Shaping a nanobody against a phage head closure protein

A phenylalanine on a helix, with charged loops and partly hydrophobic strands nearby, marked the site studied here on the phage head closure protein from Listeria.

Target sequence: MEIGQLDTRITFNKKVQRKDDNGELKKVLAPTFSCWAEVRRATAKEFKEAEGRSTKITFAVRQQQQKKIETDMVITFEGGNFEVVETLPDYRKKELFLIKGELVEW

Starting nanobody (VHH) sequence: QVQLQESGGGLVQPGGSLRLSCAASGFTISFVVMSWVRQAPGEGREWVSSIFMAIGIIYYADSVKGRFTIARDNVKNTLYLLMDSLKSDDTAVYYCARFMATASSRSIDYWGQGTQVTVSS

The two are predicted to dock like this:
Amino acid sequence: MEIGQLDTRITFNKKVQRKDDNGELKKVLAPTFSCWAEVRRATAKEFKEAEGRSTKITFAVRQQQQKKIETDMVITFEGGNFEVVETLPDYRKKELFLIKGELVEW
Amino acid sequence: QVQLQESGGGLVQPGGSLRLSCAASGFTISFVVMSWVRQAPGEGREWVSSIFMAIGIIYYADSVKGRFTIARDNVKNTLYLLMDSLKSDDTAVYYCARFMATASSRSIDYWGQGTQVTVSS
Repeated sequence: MEIGQLDTRITFNKKVQRKDDNGELKKVLAPTFSCWAEVRRATAKEFKEAEGRSTKITFAVRQQQQKKIETDMVITFEGGNFEVVETLPDYRKKELFLIKGELVEW
Repeated sequence: QVQLQESGGGLVQPGGSLRLSCAASGFTISFVVMSWVRQAPGEGREWVSSIFMAIGIIYYADSVKGRFTIARDNVKNTLYLLMDSLKSDDTAVYYCARFMATASSRSIDYWGQGTQVTVSS
């Protein structure tokens, strides 16, 4: 069963402004919700064409999560932060929704 | 400031082994993509191997699969390339590189100075 592949917990965050200890406004991440996902790696071809530069990961989630997801969100996964770059339906598994995230230093 | 320093290169016979090290400072290697790239004389740079540290995903170029192993030591903040069954066409300067985007910009590439590997009979 393909849905059993959603074995990874990821957290979606909004970017918010908060004052730091010096009173300056800084953008920080505020958790909004978490859900189960399948982590899909770049293909070997994509990675070779990027000469090892690919920092993108595709997350597949249940289609029902789509309405909660905004393109300015950041996904936290395994201590890394992934800025949403693109979202699209999974035309192969139509019960899934795909989010392409790019690893960023936050 | 981010710095990468490679070491462990040398002269070795075909079939031999070497371990390259890349000491990182100014950042923690756990949350970035780290790569090994090599450049033979008169040629362009050739990607060798990468590790996506946060999730432990490892990729190898076809030319080195089964012979090279990328590894890390998070306590020492050091990346390794274990090279076995070396061939003459593995002769190159080997670079350690960090590839990452920032939250507000595109990728920033950091490279070490390189370490020479020479495979010669």

All structures and outcomes below were predicted by computation and judged at the interface, with nothing measured. Numbering is sequential along each chain and follows no antibody scheme. Each step made several swaps in the baseline, the best binder so far, and they were carried forward only if the variant came out ahead.

Step 1 combined S50T, F52Y and F99I. The binder's Ser50 lay against target Phe47, its Phe52 against target Ile57, Phe82 and Leu103, and its Phe99 against target Gly52 and Arg53. The variant came out behind in the prediction and could not be placed reliably. A hydroxyl may have been unwelcome among those hydrophobic residues, but any of the swaps could have been responsible.

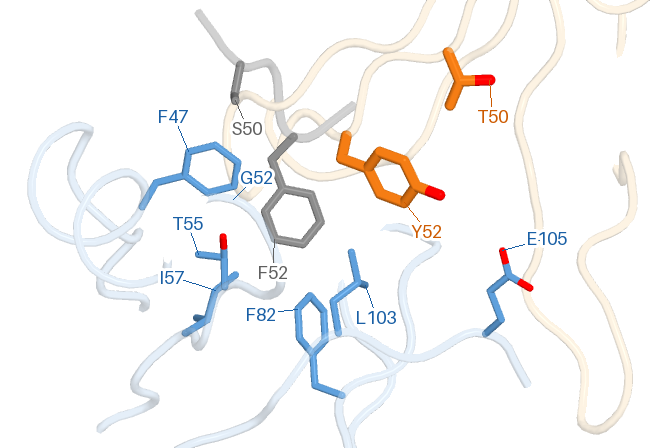
F52Y and S50T near target Phe47, Ile57, Phe82 and Leu103, with old side chains gray, new ones orange and target residues blue. Dashes in these pictures mark polar contacts in a single prediction; only those that persist from model to model count as bonds in the text.

Step 2 made F99Y and A103R in CDR3. Phe99 rested on target Gly52 and Arg53, while Ala103 touched target Trp106 and shared a backbone hydrogen bond with target Glu105. The pair was predicted to be harmful. No dependable pose emerged to show why.

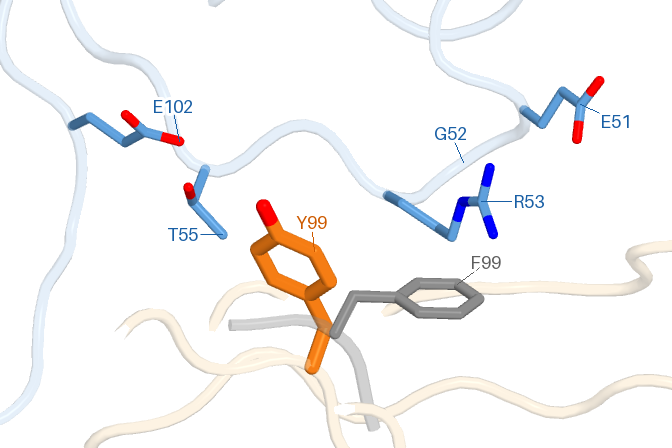
F99Y beside target Gly52, Arg53 and Thr55.

Step 3 enlarged two alanines with A54Y and A103V. Ala54, in CDR2, only grazed target Glu78, and Ala103 adjoined target Glu105 and Trp106. This design fell behind in the prediction, its position too uncertain to reveal whether either side chain was crowded.

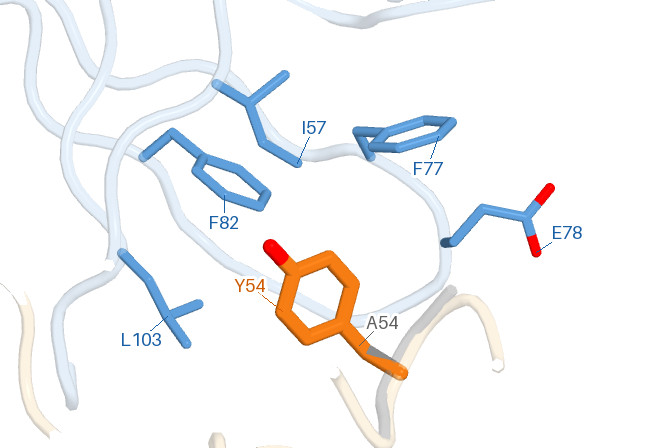
A54Y laid onto the earlier pose, near target Phe77, Glu78 and Phe82.

Step 4 brought together V33L in CDR1 with A54I and I57A in CDR2. Val33 had touched target Thr55, Ala54 had scarcely reached target Glu78, and the binder's Ile57 had leaned on target Arg41. The variant came out ahead in the prediction and became the baseline.

Leu33 now reached target Phe47 and Arg53 as well as Thr55, and Ile54 met target Phe77, Glu78 and Phe82. Ala57 largely withdrew from target Arg41, which gained a hydrogen bond to the backbone of binder Gly56. Aliphatic packing against aromatic rings and the new bond plausibly outweighed some packing lost elsewhere.

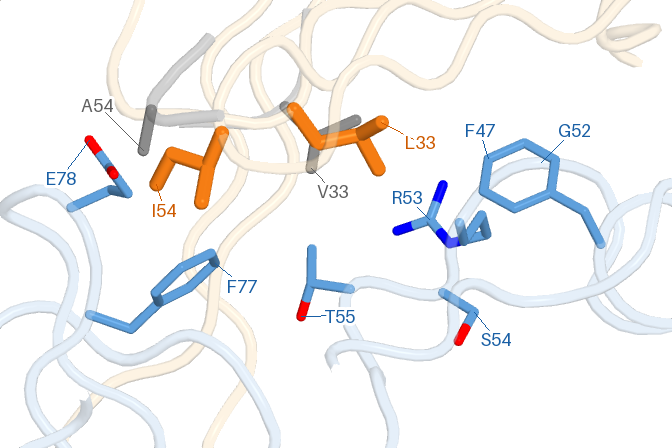
V33L and A54I with target Phe47, Arg53, Thr55, Phe77 and Glu78.

Step 5 tried L33Y, F99V and A101N. Leu33 sat among target Phe47, Arg53 and Thr55, Phe99 lay on target Arg53, and Ala101 bonded to the backbone of target Glu105. The set was predicted to be very harmful, and no trustworthy complex resulted. Tyrosine may have been too large for a space that suited leucine.

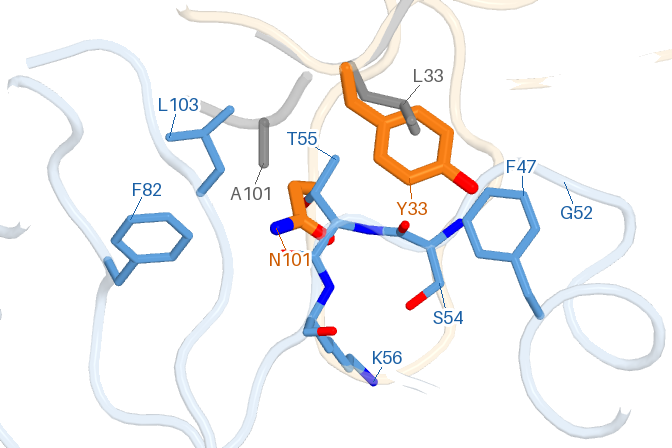
A101N and L33Y laid onto the earlier pose, near target Phe47, Thr55 and Leu103.

In step 6 the swaps were S35T, F99D and D109N. Ser35 of CDR1 brushed target Gly52, while in CDR3 Phe99 covered target Arg53 and Asp109 had begun with a salt bridge to it. The design came out far behind in the prediction, without a reliable pose. An acid at position 99 may have been a poor replacement for both the ring and the original charge.

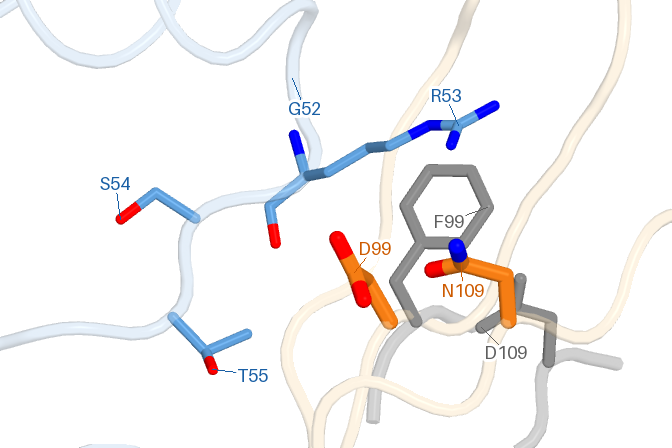
F99D and D109N around target Gly52, Arg53 and Ser54.

Step 7 paired L33H with D109Q, changing the leucine among target Phe47, Arg53 and Thr55 and the acidic partner of Arg53. The prediction put this variant far behind and left its placement unsettled. Losing hydrophobic packing and a charge pair together was a possible cause.

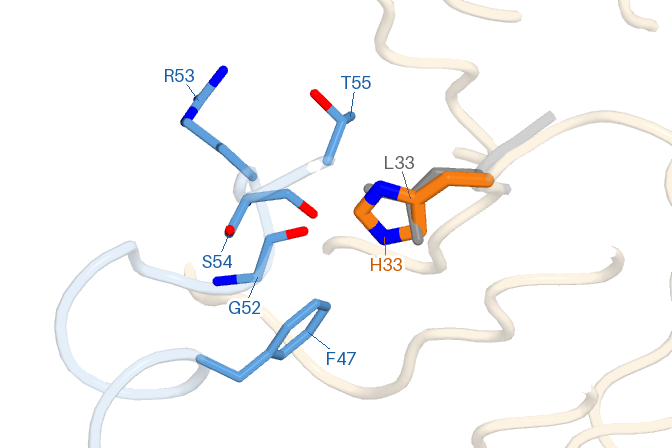
L33H facing target Phe47, Arg53 and Thr55.

Step 8 introduced S35G and A57E, where the old residues had only faint contact with target Gly52 and Arg41, respectively. Together they were predicted to be harmful. Gly35 made no lasting contact, while Glu57 formed a salt bridge with target Arg41. However, binder Gly56 lost its hydrogen bond to that arginine, and binder Tyr59 lost one to the backbone of target Ala42. The charge pair may have cost more than it supplied.

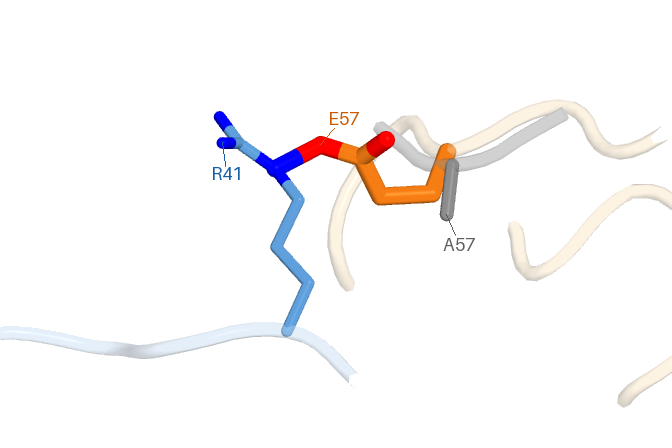
A57E next to target Arg41.

Step 9 altered CDR2 with I54M and I55W. Ile54 had nestled against target Phe77, Glu78 and Phe82, and Ile55 against target Arg41 and Ile57. The result was far behind in the prediction. With no credible pose to inspect, crowding by the tryptophan remained a guess.

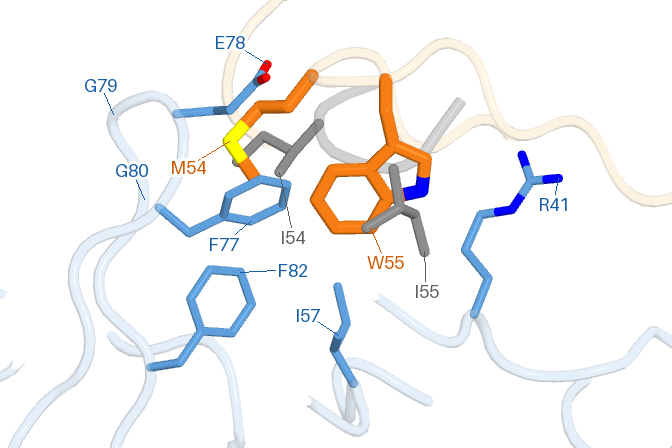
I55W and I54M near target Arg41, Ile57, Phe77 and Phe82.

Step 10 joined F31L in CDR1 to A101V in CDR3. Phe31 by then only skimmed target Glu78 and Leu103, and Ala101 held target Glu105 through the backbone. The swaps were predicted to be helpful, and both entered the baseline.

Leu31 settled on target Gly79. Val101 kept the backbone bond and added packing against target Glu102 and Val104, while binder Ala103 regained its backbone bond with target Glu105. Valine favors an extended chain and may have steadied this pairing, although its share of the gain was not isolated.

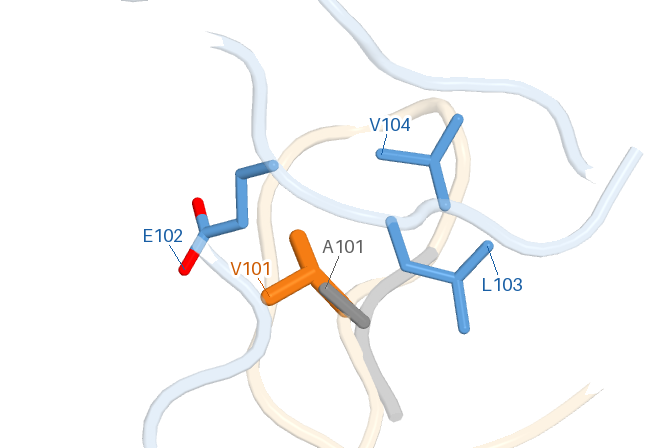
A101V alongside target Glu102, Leu103 and Val104.

Step 11 comprised L31G, V32Y and A57S. In CDR1, Leu31 touched target Gly79 and Val32 touched target Leu103; Ala57 hardly met target Arg41. The variant came out behind in the prediction. Gly31 and Tyr32 merely grazed target Leu103. Ser57 hydrogen-bonded to target Arg41, but binder Gly56 lost its bond there, and Val101 let go of target Val104 and Glu105. These scattered losses probably outweighed the new bond.

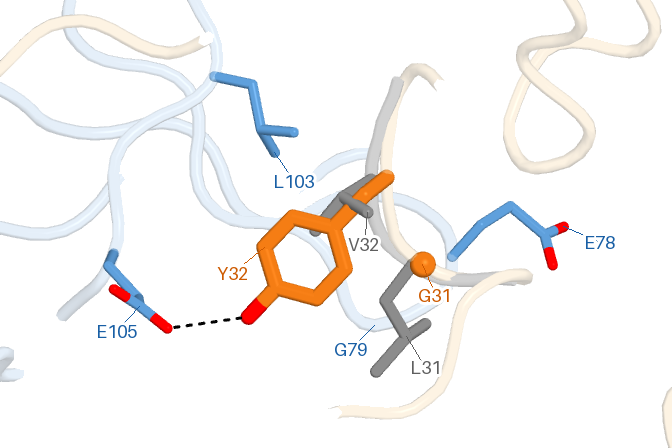
L31G and V32Y with target Gly79, Leu103 and Glu105.

Step 12 applied F99Y and M100R to CDR3, where Phe99 lay on target Arg53 and Met100 on target Leu103 and Glu105. The pair was predicted to be harmless but brought no clear gain, so the baseline stood. Tyr99 stayed on the arginine, and Arg100 made a salt bridge with target Glu105. Lost packing, including that of binder Val32 on target Leu103, may have cancelled the benefit.

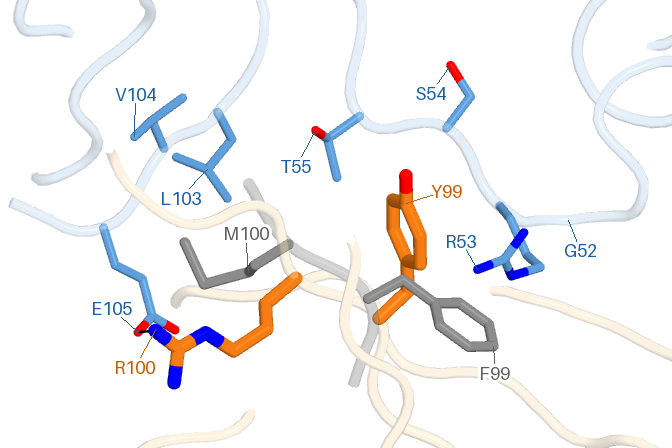
F99Y and M100R near target Arg53, Leu103 and Glu105.

Step 13 repeated F99Y and M100R and added V101G, removing the side chain that rested on target Glu102 and Val104. This combination came out behind in the prediction. Gly101 made backbone bonds with target Leu103 and Glu105, but the valine's packing was gone and Arg100 formed no salt bridge. Comparison with step 12 pointed to V101G, probably through lost contact and a looser loop.

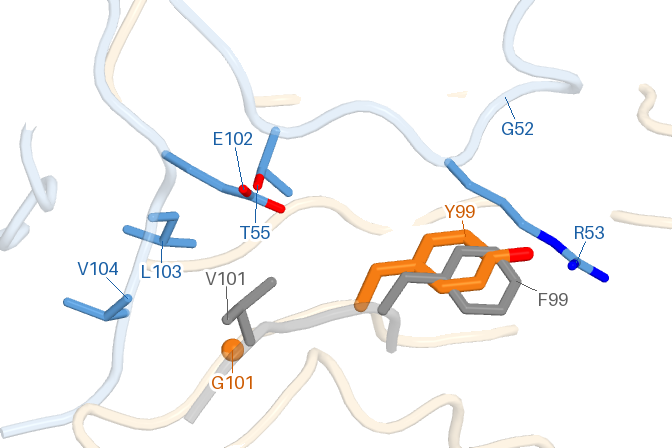
V101G and F99Y with target Arg53, Glu102 and Val104.

Step 14 tested F52N and R98K. Phe52, in CDR2, was lodged against target Thr55, Phe82 and Leu103, and Arg98, in CDR3, formed a salt bridge with target Glu105. The swaps were predicted to be very harmful. Lys98 preserved the bridge, whereas Asn52 offered only a hydrogen bond to target Thr55. Removing the ring from its hydrophobic patch was therefore the likelier cause.

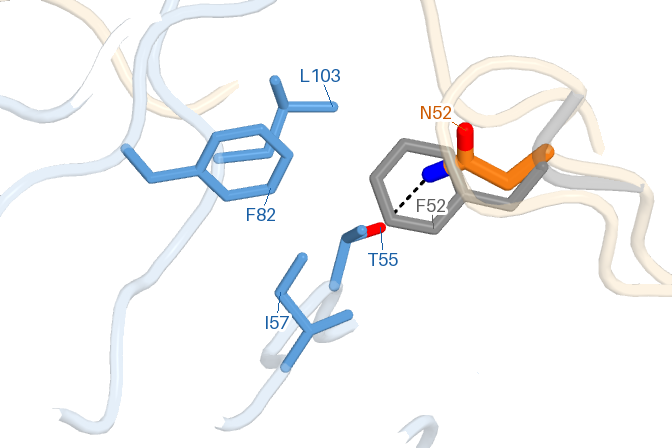
F52N among target Thr55, Ile57, Phe82 and Leu103.

Step 15 coupled Y59I with F99M. Tyr59, in CDR2, spanned target Ala42, Ala44 and Phe47 and hydrogen-bonded to the Ala42 backbone, while Phe99 covered target Arg53. In the prediction the design landed far behind. It had no convincing pose, so the cost of losing each ring could not be separated.

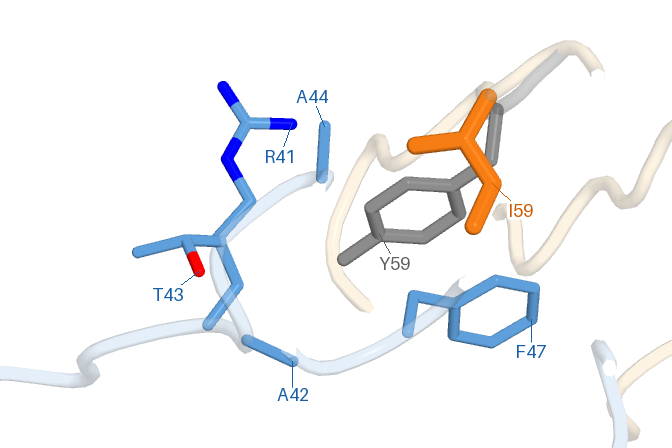
Y59I laid onto the earlier pose, by target Ala42, Ala44 and Phe47.

Step 16 took the same Y59I with T102F, at a CDR3 threonine on the fringe of target Glu83, Val104 and Glu105. This pair was predicted to be harmful. Phe102 reached target Glu105, and Ile59 still touched target Ala44 and Phe47 but no longer held Ala42. Tyrosine's reach and hydroxyl seemed to provide something that a plain hydrophobic side chain could not.

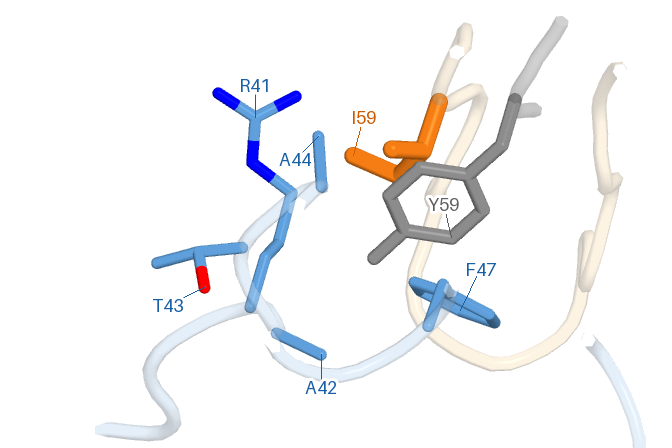
Y59I opposite target Ala42, Ala44 and Phe47.

Step 17 placed I54R, I55W and A57D in CDR2. Ile54 had lain on target Phe77 and Phe82, Ile55 on target Arg41 and Ile57, and Ala57 just within reach of that arginine. The variant came out far behind in the prediction. Arg54 and Trp55 both hydrogen-bonded to target Glu78, and Asp57 made a salt bridge with target Arg41. Yet position 54 left the two target rings, and binder Phe52 lost target Thr55, suggesting that polar gains did not repay disturbed packing.

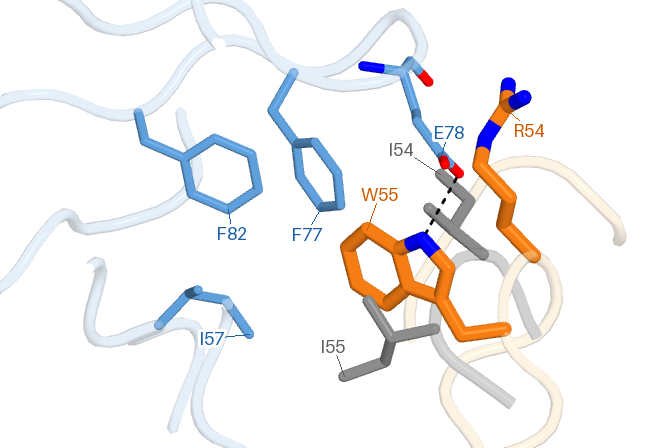
I55W and I54R near target Phe77, Glu78 and Phe82, with the old binder laid onto the new pose.

Step 18 made V32Y, I55V and I108Y. Val32 had touched target Leu103, Ile55 had touched target Arg41 and Ile57, and Ile108 in CDR3 had no consistent partner. The trio came out ahead in the prediction and was carried forward.

Tyr32 hydrogen-bonded to target Glu105. Val55 retained its neighbors and added a backbone hydrogen bond to target Arg41, while Tyr108 lay on target Arg53 and bonded to the Gly52 backbone. Binder Arg106 also gained a salt bridge with target Glu102. These gains apparently outweighed the loss of the backbone bonds from binder Val101 and Ala103 to target Glu105. V32Y had also been part of step 11, a reminder that a group's outcome cannot be assigned to each member.

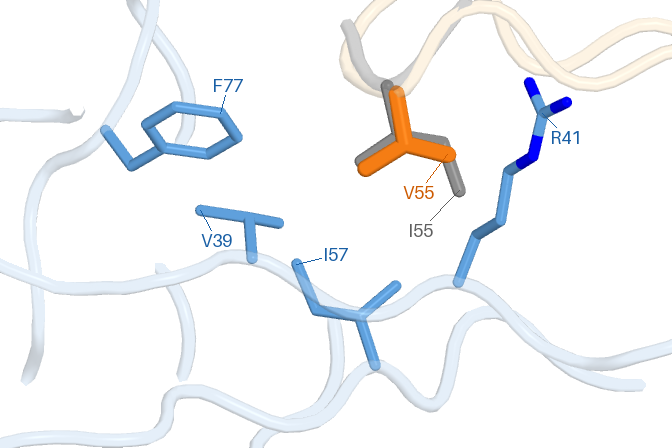
I55V beside target Val39, Arg41, Ile57 and Phe77.

Step 19 combined V55L, A57R and Y59M. Val55 engaged target Arg41 and Ile57, Ala57 brushed that arginine, and Tyr59 held target Ala42, Ala44 and Phe47. The set was predicted to be very harmful and gave no reliable pose. Repulsion between arginines and loss of the tyrosine's hydrogen bond were both possible reasons.

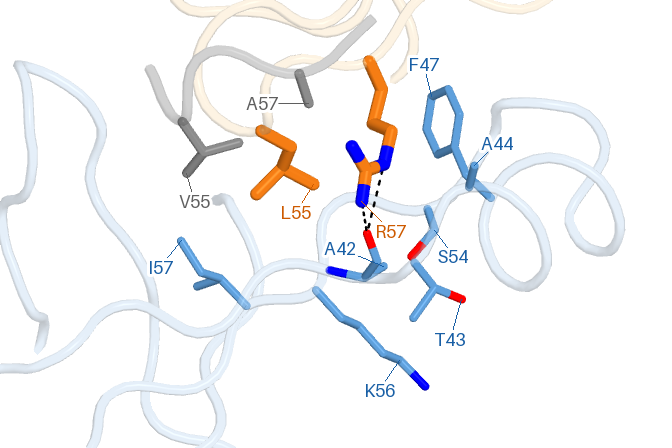
V55L and A57R with target Ala42, Ala44, Phe47 and Ile57.

The best design was thus the baseline from step 18, carrying F31L, V32Y, V33L, A54I, I55V, I57A, A101V and I108Y. It came out far ahead of the start in the prediction, with a confidently modelled interface.

Final nanobody sequence: QVQLQESGGGLVQPGGSLRLSCAASGFTISLYLMSWVRQAPGEGREWVSSIFMIVGAIYYADSVKGRFTIARDNVKNTLYLLMDSLKSDDTAVYYCARFMVTASSRSYDYWGQGTQVTVSS

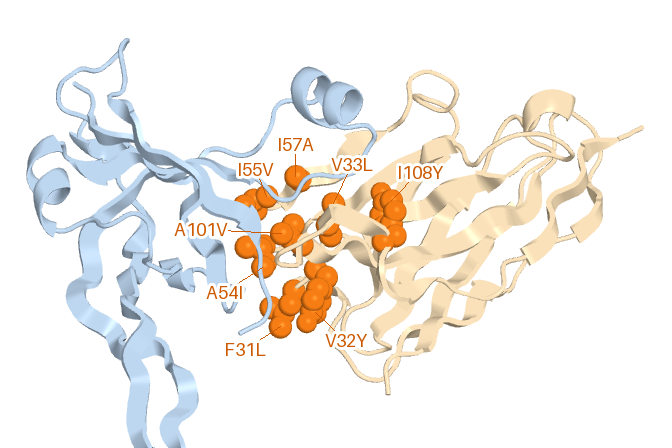
The whole final complex, with the target pale blue, the binder pale orange and side chains that differ from the start as orange spheres.

The predictions favored a hydrophobic center of closely fitted side chains: binder Phe52 on target Phe82 and Leu103, Ile54 on target Phe77 and Phe82, and Leu33 on target Phe47 and Thr55. The binder's framework Trp47 and its Tyr59 also gathered around target Phe47, with the tyrosine bonding to the target backbone. Modest aliphatic residues suited binder positions 31 and 101, and small ones at 55 and 57 accompanied backbone bonds to target Arg41. Around this center, the favored design set aromatic rings at 99 and 108 against target Arg53, Tyr32 and Arg98 against target Glu105, and Asp62 and Arg106 against target Lys48 and Glu102, respectively.

The clearest swap to avoid was glycine at binder position 101. On evidence from grouped swaps, the predictions also disfavored polar residues at 33 or 52, tryptophan at 55, charge at 57, loss of the ring at 59 or 99, and loss of the acid at 109. New salt bridges brought no predicted gain in variants that added a charged side chain while giving up established packing or backbone hydrogen bonds.